The target is YceD, a large ribosomal RNA subunit accumulation protein from Natronocella acetinitrilica, or possibly one domain of it. The site combines an acidic and hydrophobic helix, the loop that follows it, and a hydrophobic stretch near the C-terminus. Facing it is a 64-residue minibinder made of strands and one helix.

Target sequence: MTSLSPPATVDVARWLDQRREVLGVLPVAGMARLCELLTDDRGSVDVALKLGRDIGRRPVISGELHLNVWLLCQRCLQAFEWRATLPVSIGIVASEAEAEALPESLDPLIVDDGELRLHALIEDEVILGLPIVARHPDEVGCLKAPRSKSQPQAESKPNPFAALESLKRRDD

Starting binder: NKKLYFFLETGDIILLLIIEGNKLTAYMQTEYKLIKLKYSVEINEYLKKKLIKKLERQGFKLIR

Computed backbone of the complex, before any changes:
């Protein structure tokens, strides 16, 4: 039996007890914050996550997100499909103190009421995984002129990089 | 007073990311122009902490 979509929230204790994977597909169209970063709401996130315990017996979410979204190429200003596989390795903790005790290999997630907000977590992970500067994997997909001419319209706001130059010198 | 600035110079571009409160904004500077990337998103504390760690691992430098 295939699950058509992962649940929006999960009881952590029950998930641990059931020892089953959360499998399914979430449409990008339902992820409002993510869609603000995309050209449109096409795409999906294939979820394959499980909750287990590590050597220290702490709850750990592990698995992968396989996704496709449509991004605006910053070189040619045309939309393209971007595909990725994002690894997930998250330690569930109840407090900041417990988060500080996690090994570096685990990202802490504080769940203090036993309820995991799974769709929001998945959206966060996808947002984190997006490239800061999106471009076609190679220039074959870019039918426009070379990179130096693909800049968006210049802004008239103050140049924040001028402030950085002052800070970088730091008069010693 | 809660602005965090991260910058990275890679190749012939400079990336500037600004985290202020619950908002992330990104800029890219090329040889001739400053470009505001349309990268403005609400971030929660979980995403913020992971983003800061990701930026530091990728060589971004924190400036105050």
């Amino acid at each position: 039996m295939t699950s058509l979509s992962p649940p929006a929230t999960v009881d952590v204790a029950r998930w641990l007890d059931q020892r089953r994977e959360v499998l399914g597909v979430l449409p990008v169209a339902g992820m409002a914050r993510l869609c603000e970063l995309l050209t449109d709401d096409r795409g999906s996130v294939d979820v394959a996550l499980k909750l287990g315990r590590d050597i220290g017996r702490r709850p750990v979410i592990s698995g992968e997100l396989h996704l496709n979204v449509w991004l605006l190429c910053q070189r040619c200003l045309q939309a393209f499909e971007w595909r990725a596989t994002l690894p997930v390795s998250i330690g569930i903790v109840a407090s900041e103190a417990e988060a500080e005790a996690l090994p570096e290999s685990l990202d802490p997630l504080i769940v203090d009421d036993g309820e995991l907000r799974l769709h929001a977590l998945i959206e966060d992970e996808v947002i984190l995984g997006l490239p800061i500067v999106a471009r076609h994997p190679d220039e074959v997909g870019c039918l426009k002129a070379p990179r130096s001419k693909s800049q968006p319209q210049a802004e008239s706001k103050p140049n924040p990089f001028a402030a950085l130059e002052s800070l970088k010198r730091r008069d010693d | 007073n809660k602005k965090l600035y991260f910058f990275l110079e890679t190749g012939d571009i400079i990336l500037l990311l600004i985290i202020e409160g619950n908002k992330l904004t990104a800029y890219m500077q090329t040889e001739y122009k400053l470009i505001k990337l349309k990268y403005s998103v609400e971030i929660n504390e979980y995403l913020k902490k992971k983003l800061i760690k990701k930026l530091e691992r990728q060589g971004f430098k924190l400036i105050r």

All structures and effects here come from computation, not from experiment. Each variant edits the working design, the best binder so far, and replaces it only if predicted to be better.

## Variant 1: strand 3 and a loop

According to the prediction, Gln29→Glu + Tyr39→Lys binds no differently from the working design, still the starting binder. Glu29 lies against the target's Phe161 as glutamine did. Lys39 gives up the tyrosine's contact with the target's Leu37, which therefore seems dispensable.

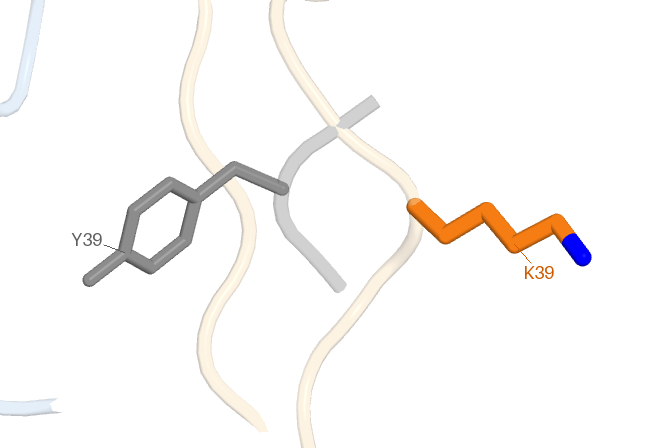
Tyr39→Lys, with the old binder laid onto the new pose and no target residue near enough to draw; close-ups show old side chains gray, new ones orange and target residues blue. Each close-up shows one of several predicted models, with close polar atoms joined by dashes; the description keeps to bonds found in a majority of the models.

## Variant 2: strand 1 and the helix

Phe7→Leu + Leu47→Ile performs on par with the working design in the model. Leu7 still meets the target's Leu164, while Ile47 keeps the target's Asp124 and Leu128 but loses Ile127. A backbone hydrogen bond to the target's Arg33 also goes, yet these conservative hydrophobic swaps appear tolerated.

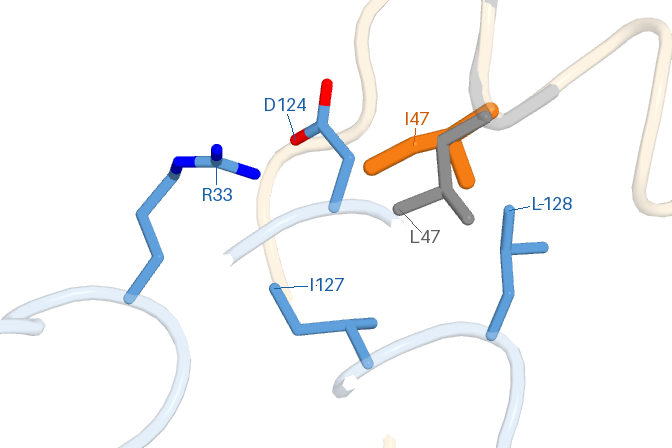
Leu47→Ile with the target's Arg33, Asp124, Ile127 and Leu128.

## Variant 3: charges on the strands

Under Ile13→Glu + Gln29→Lys + Lys36→Arg, predicted affinity rises sharply. Ile13 had no lasting contact, whereas Glu13 forms a salt bridge with the target's Arg135. Lys29 stays against the target's Phe161. Lys36 sat close to the like-charged target Lys157, which Arg36 only grazes. The new bridge and eased repulsion could both help, but neither is isolated. All three edits enter the working design.

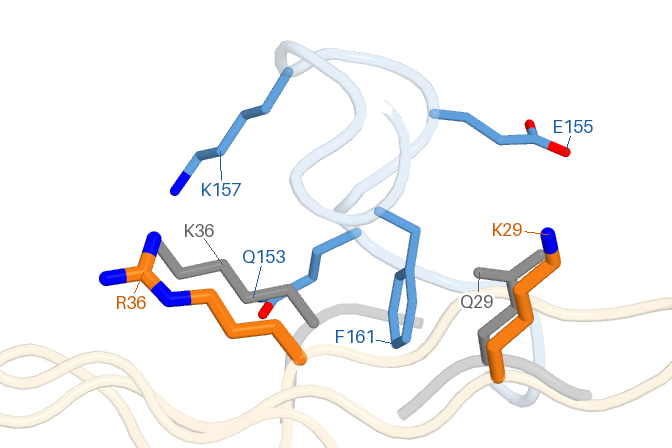
Lys36→Arg and Gln29→Lys with the target's Gln153, Glu155, Lys157 and Phe161.

## Variant 4: methionine and serine

The prediction has Phe7→Met + Tyr39→Ser binding about as well as the working design. Met7 only brushes the target's Leu164, where phenylalanine sat firmly. Tyr39 has no stable partner in the current pose, and serine just skims the target's Glu36 and Leu37. Neither position seems to need a ring.

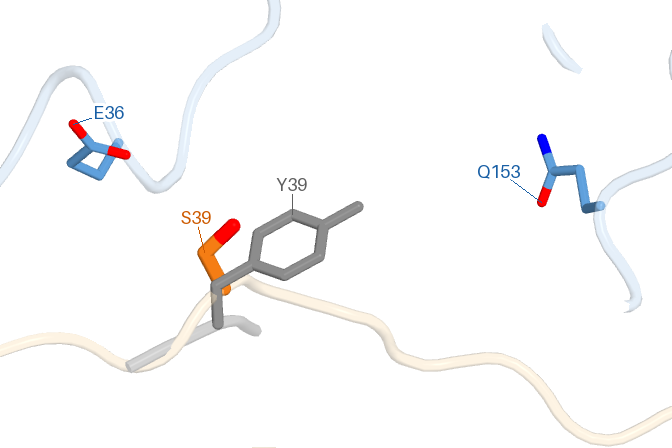
Tyr39→Ser with the target's Glu36 and Gln153.

## Variant 5: histidine and phenylalanine

Lys33→His + Tyr46→Phe performs far worse than the working design in the model. Binder position 33 hardly reaches the target either way. Tyr46, on the helix, nestles among the target's Pro108, Leu109, Leu121, Asp124 and Glu125, hydrogen bonding to Glu125. Phenylalanine keeps the hydrophobic neighbors but loses the acidic ones, making the missing hydroxyl the likelier cause.

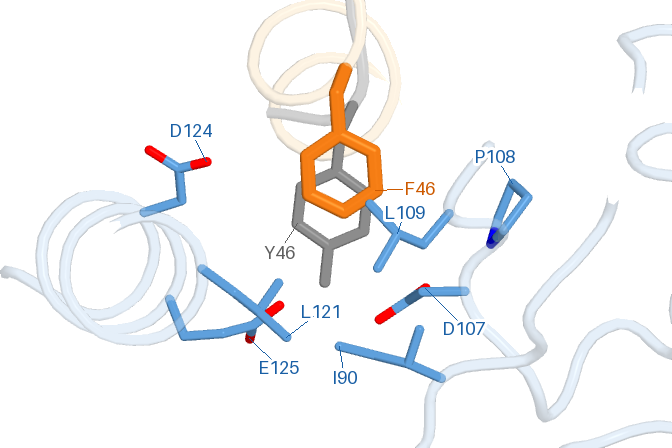
Tyr46→Phe with the target's Pro108, Leu109, Leu121, Asp124 and Glu125.

## Variant 6: two shorter side chains

With Glu13→Asp + Tyr46→Gln, computed affinity drops steeply. Aspartate appears too short to hold the salt bridge with the target's Arg135. Gln46 abandons the tyrosine's contacts and hydrogen bonds to the backbone of the target's Ile110 instead. The binder's Asn44 also loses its bond to the target's Asp124, and Lys50 its bridge to Asp107. Either edit could be costly.

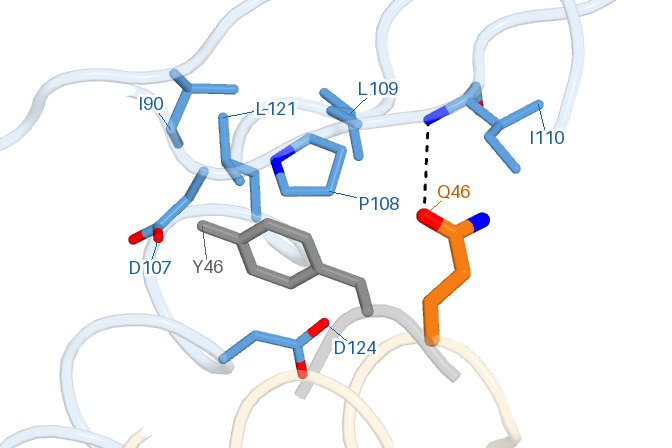
Tyr46→Gln with the target's Pro108, Leu109, Ile110, Leu121 and Asp124.

## Variant 7: neighbors on the helix

According to the prediction, Lys50→Arg + Leu51→Tyr binds better than the working design. Arg50 preserves the salt bridges to the target's Asp107 and Glu125. Tyr51 rests against the target's Leu128, as leucine did, and adds a hydrogen bond to the backbone of Ile127, a plausible source of the gain. Both edits are carried forward.

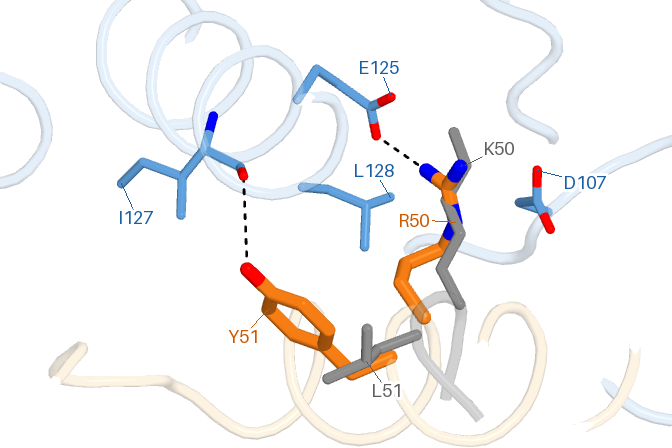
Lys50→Arg and Leu51→Tyr with the target's Asp107, Glu125, Ile127 and Leu128.

## Variant 8: a more hydrophobic helix

In the model, Arg50→Leu + Leu55→Phe performs worse than the working design. Leu50 still touches the target's Asp107 and Leu128 but cannot form salt bridges. Phe55 makes fuller contact with the target's Ile132 than leucine did. The added packing apparently fails to offset the lost charge, though the larger ring may carry its own cost.

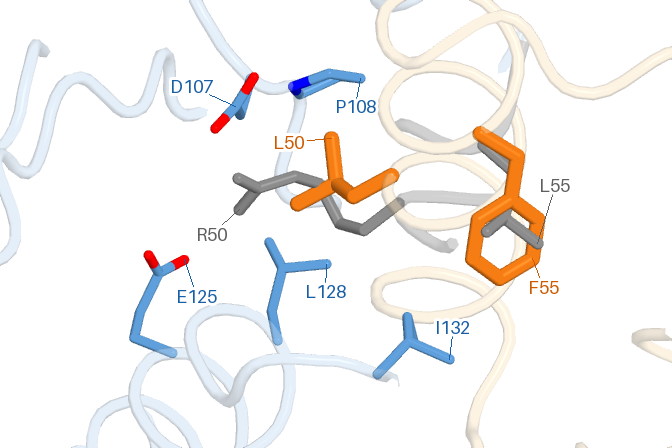
Arg50→Leu and Leu55→Phe with the target's Asp107, Glu125, Leu128 and Ile132.

## Variant 9: across three strands

Under Tyr5→Asp + Tyr27→Gln + Leu37→Val, predicted affinity holds roughly steady. The lost tyrosines had touched the target's Ala163 (from position 5) and Pro160 and Phe161 (from 27). Val37 keeps the target's Gln74 but not Ile132. The pose shifts, bringing the binder's Val41 against the target's Arg33 and Lys54 against Ile132, which may compensate.

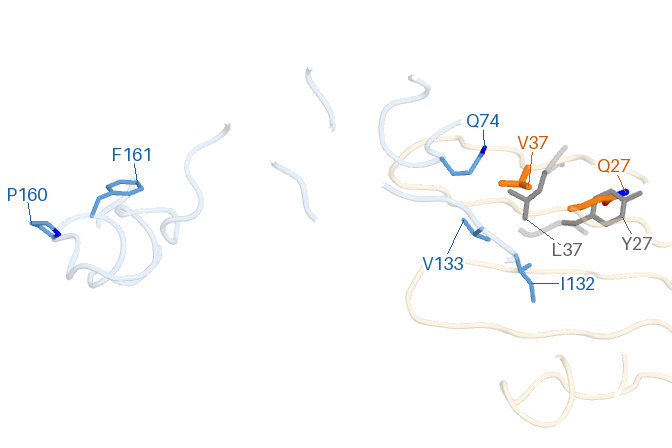
Leu37→Val and Tyr27→Gln with the target's Gln74, Ile132, Pro160 and Phe161.

## Variant 10: glycine and phenylalanine

Leu15→Gly + Tyr39→Phe is predicted to bind far worse than the working design. Glycine removes the side chain that covered the target's Val133, and may also loosen strand 2. Phe39 keeps the target's Leu37 but loses Ile132. Since position 39 has tolerated more drastic changes, suspicion falls on the glycine.

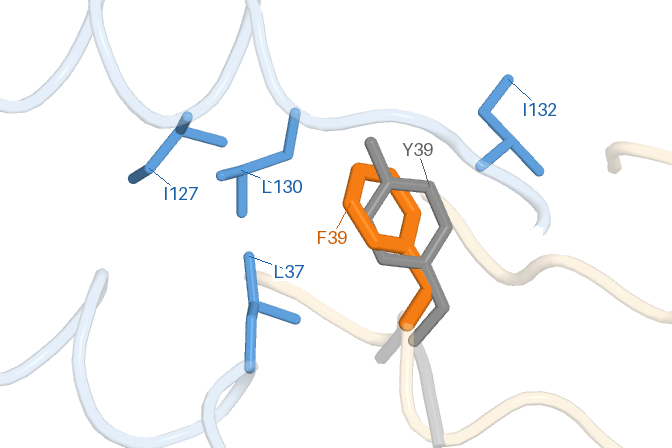
Tyr39→Phe with the target's Leu37, Ile127, Leu130 and Ile132.

## Variant 11: strand 5 and the helix

Val41→Ile + Glu42→Pro + Tyr46→Arg fares far worse than the working design in the model. Ile41 keeps valine's contacts with the target's Leu37 and Ile127, and position 42 remains marginal. Of the tyrosine's partners, Arg46 retains only the target's Leu109, so a positive charge seems a poor substitute even beside acidic residues. Proline could also distort the strand.

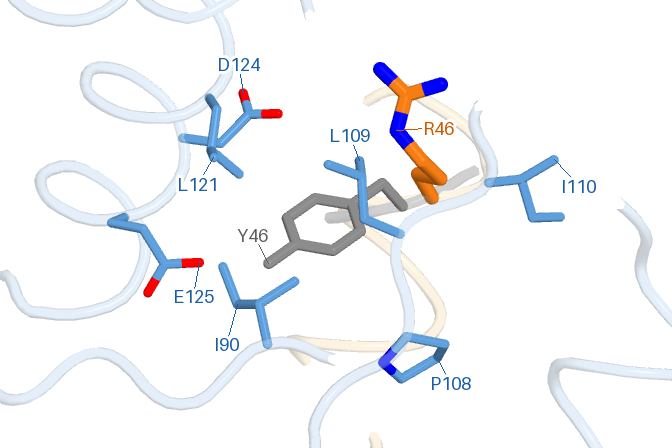
Tyr46→Arg with the target's Leu109, Leu121, Asp124 and Glu125.

## Variant 12: glutamate and valine

With Leu15→Glu + Tyr51→Val, predicted affinity falls a long way. Glu15 still touches the target's Val133 and gains a salt bridge to Arg135. Val51, however, loses the hydrogen bond to the target's Ile127 backbone and scarcely reaches Leu128. The loss may reflect the smaller residue at 51, a charge beside hydrophobic Val133, or both.

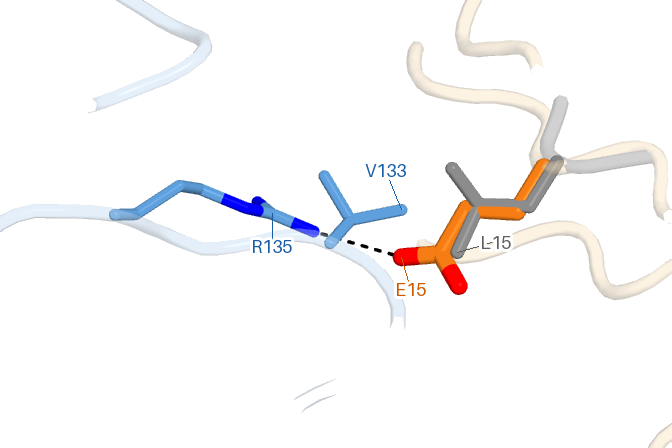
Leu15→Glu with the target's Val133 and Arg135.

## Variant 13: two leucines

According to the prediction, Leu17→Ala + Leu55→Gln binds much less well than the working design. Ala17, on strand 2, hardly reaches the target's Ile132, which leucine covered. Gln55 moves into contact with Ile132, but a polar side chain is probably poor cover for it. The binder's Asn44 also loses its hydrogen bond to the target's Asp124.

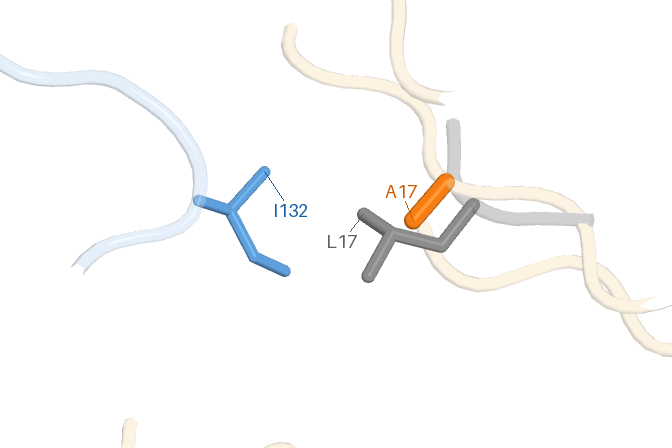
Leu17→Ala with the target's Ile132.

## Variant 14: aspartate and asparagine

Tyr39→Asp + Lys53→Asn comes out level with the working design in the model. Asp39 lets go of the target's Leu37 and Ile132, and Asn53 drops the salt bridge to the target's Asp107. That bridge may be expendable because the binder's Arg50 pairs with the same aspartate.

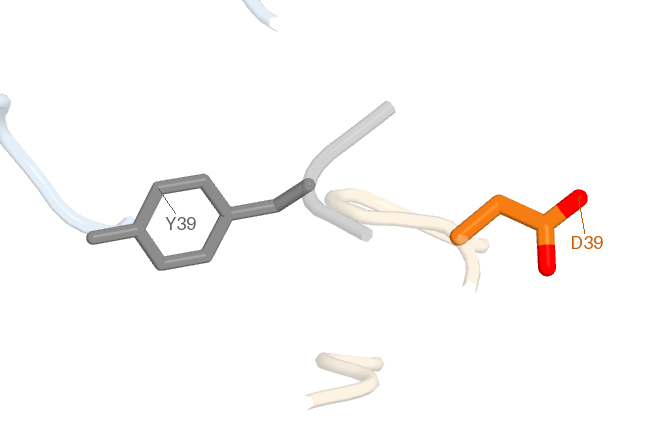
Tyr39→Asp, with the old binder laid onto the new pose and no target residue near enough to draw.

## Variant 15: two conservative swaps

Under Ile35→Val + Lys49→Arg, predicted affinity moves upward. Binder position 35, on strand 4, only grazes the target's Gln74 before and after. Arg49 keeps the salt bridge to the target's Glu96 and also leans on Pro108, so its broader side chain may explain the gain. Both edits join the working design.

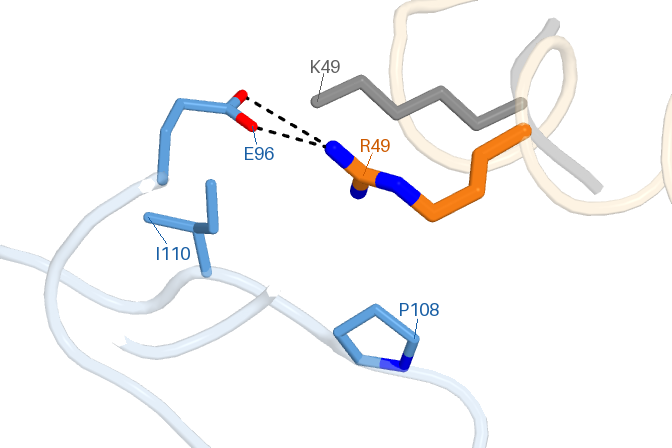
Lys49→Arg with the target's Glu96, Pro108 and Ile110.

## Variant 16: glycine and arginine

The prediction has Ala26→Gly + Phe60→Arg binding worse than the working design. Gly26 loses a faint contact with the target's Ile132. Phe60, in a loop, sat against that same isoleucine, whereas arginine leaves it and brushes the target's Arg170. Uncovering Ile132 is a likely cost, and glycine may weaken strand 3.

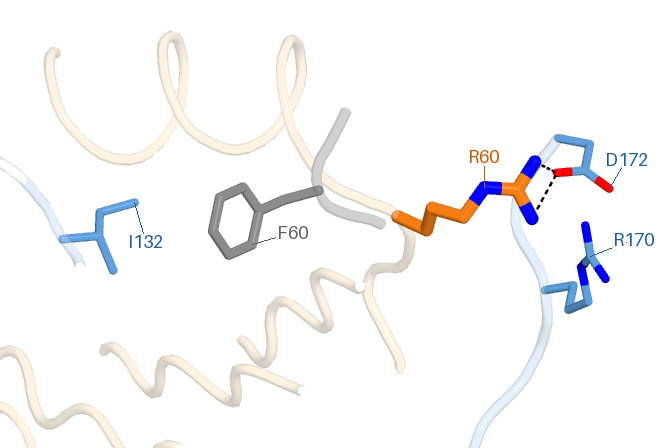
Phe60→Arg with the target's Ile132, Arg170 and Asp172.

## Variant 17: three tyrosines

In the model, Tyr27→Ala + Tyr39→Leu + Tyr46→Met performs far worse than the working design. Ala27 keeps the target's Phe161 but loses Pro160, and Leu39 trades the target's Ile132 for its Leu37. Met46 touches the target's Pro108 and Ile110 but cannot replace the hydrogen bond to Glu125. Positions 27 and 39 have tolerated change before, which points toward 46.

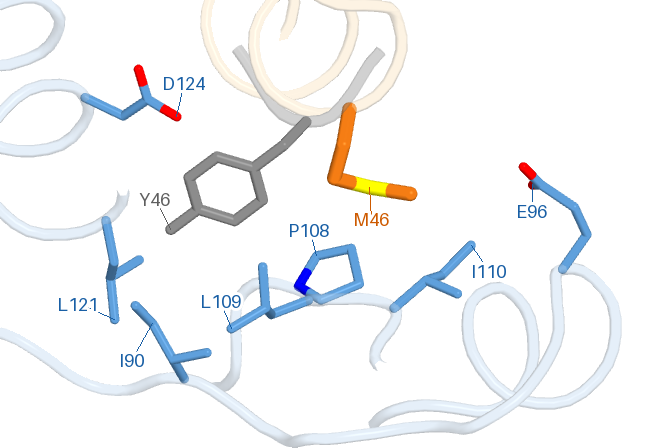
Tyr46→Met with the target's Pro108, Leu109, Ile110, Leu121 and Asp124.

## Variant 18: the loop and the helix

With Tyr39→Phe + Arg50→Lys, predicted affinity stays about where it is. Phe39 exchanges the target's Ile132 for its Leu37, and Lys50 keeps the salt bridges to the target's Asp107 and Glu125. Either positive residue seems to serve, which suggests that Tyr51 drove the gain in variant 7 and supports blaming the glycine in variant 10.

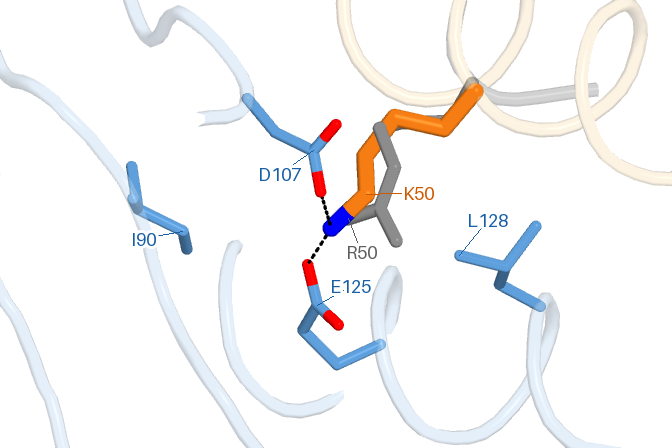
Arg50→Lys with the target's Ile90, Asp107, Glu125 and Leu128.

## The resulting design

The best design is variant 15, carrying Ile13→Glu + Gln29→Lys + Ile35→Val + Lys36→Arg + Lys49→Arg + Lys50→Arg + Leu51→Tyr. It is predicted to bind far better than the starting binder, with a confidently modelled interface.

Final binder: NKKLYFFLETGDEILLLIIEGNKLTAYMKTEYKLVRLKYSVEINEYLKRRYIKKLERQGFKLIR

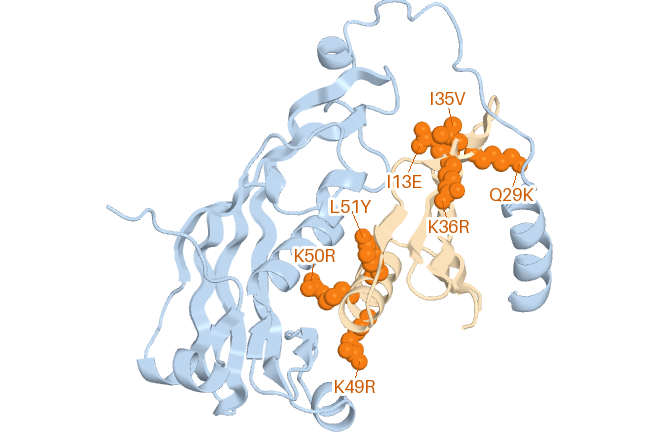
The whole final complex, with the target pale blue, the binder pale orange and side chains that differ from the start as orange spheres.

## What this target wants

On the binder's helix, the predictions favor tyrosines that both pack and hydrogen bond: Tyr46 reaching the target's Glu125, and Tyr51 its Ile127 backbone. Every variant replacing Tyr46 fares far worse, although each carries other edits too. Positive side chains suit the acidic surface nearby, with arginine at 49 for the target's Glu96, and arginine or lysine at 50 for Asp107 and Glu125.

Elsewhere, the predictions favor large hydrophobic residues at binder positions 15, 17 and 60, covering the target's Val133 and Ile132, and a glutamate at 13 long enough to reach Arg135. The binder's Ile14 and Leu16 face the region around the target's Phe161 but are untested. Positions 7, 29, 39 and 53 look more forgiving.

The changes to avoid, by these predictions, are replacing Tyr46 or Tyr51, removing the charge at 50, and putting tiny or charged residues at 15, 17 or 60.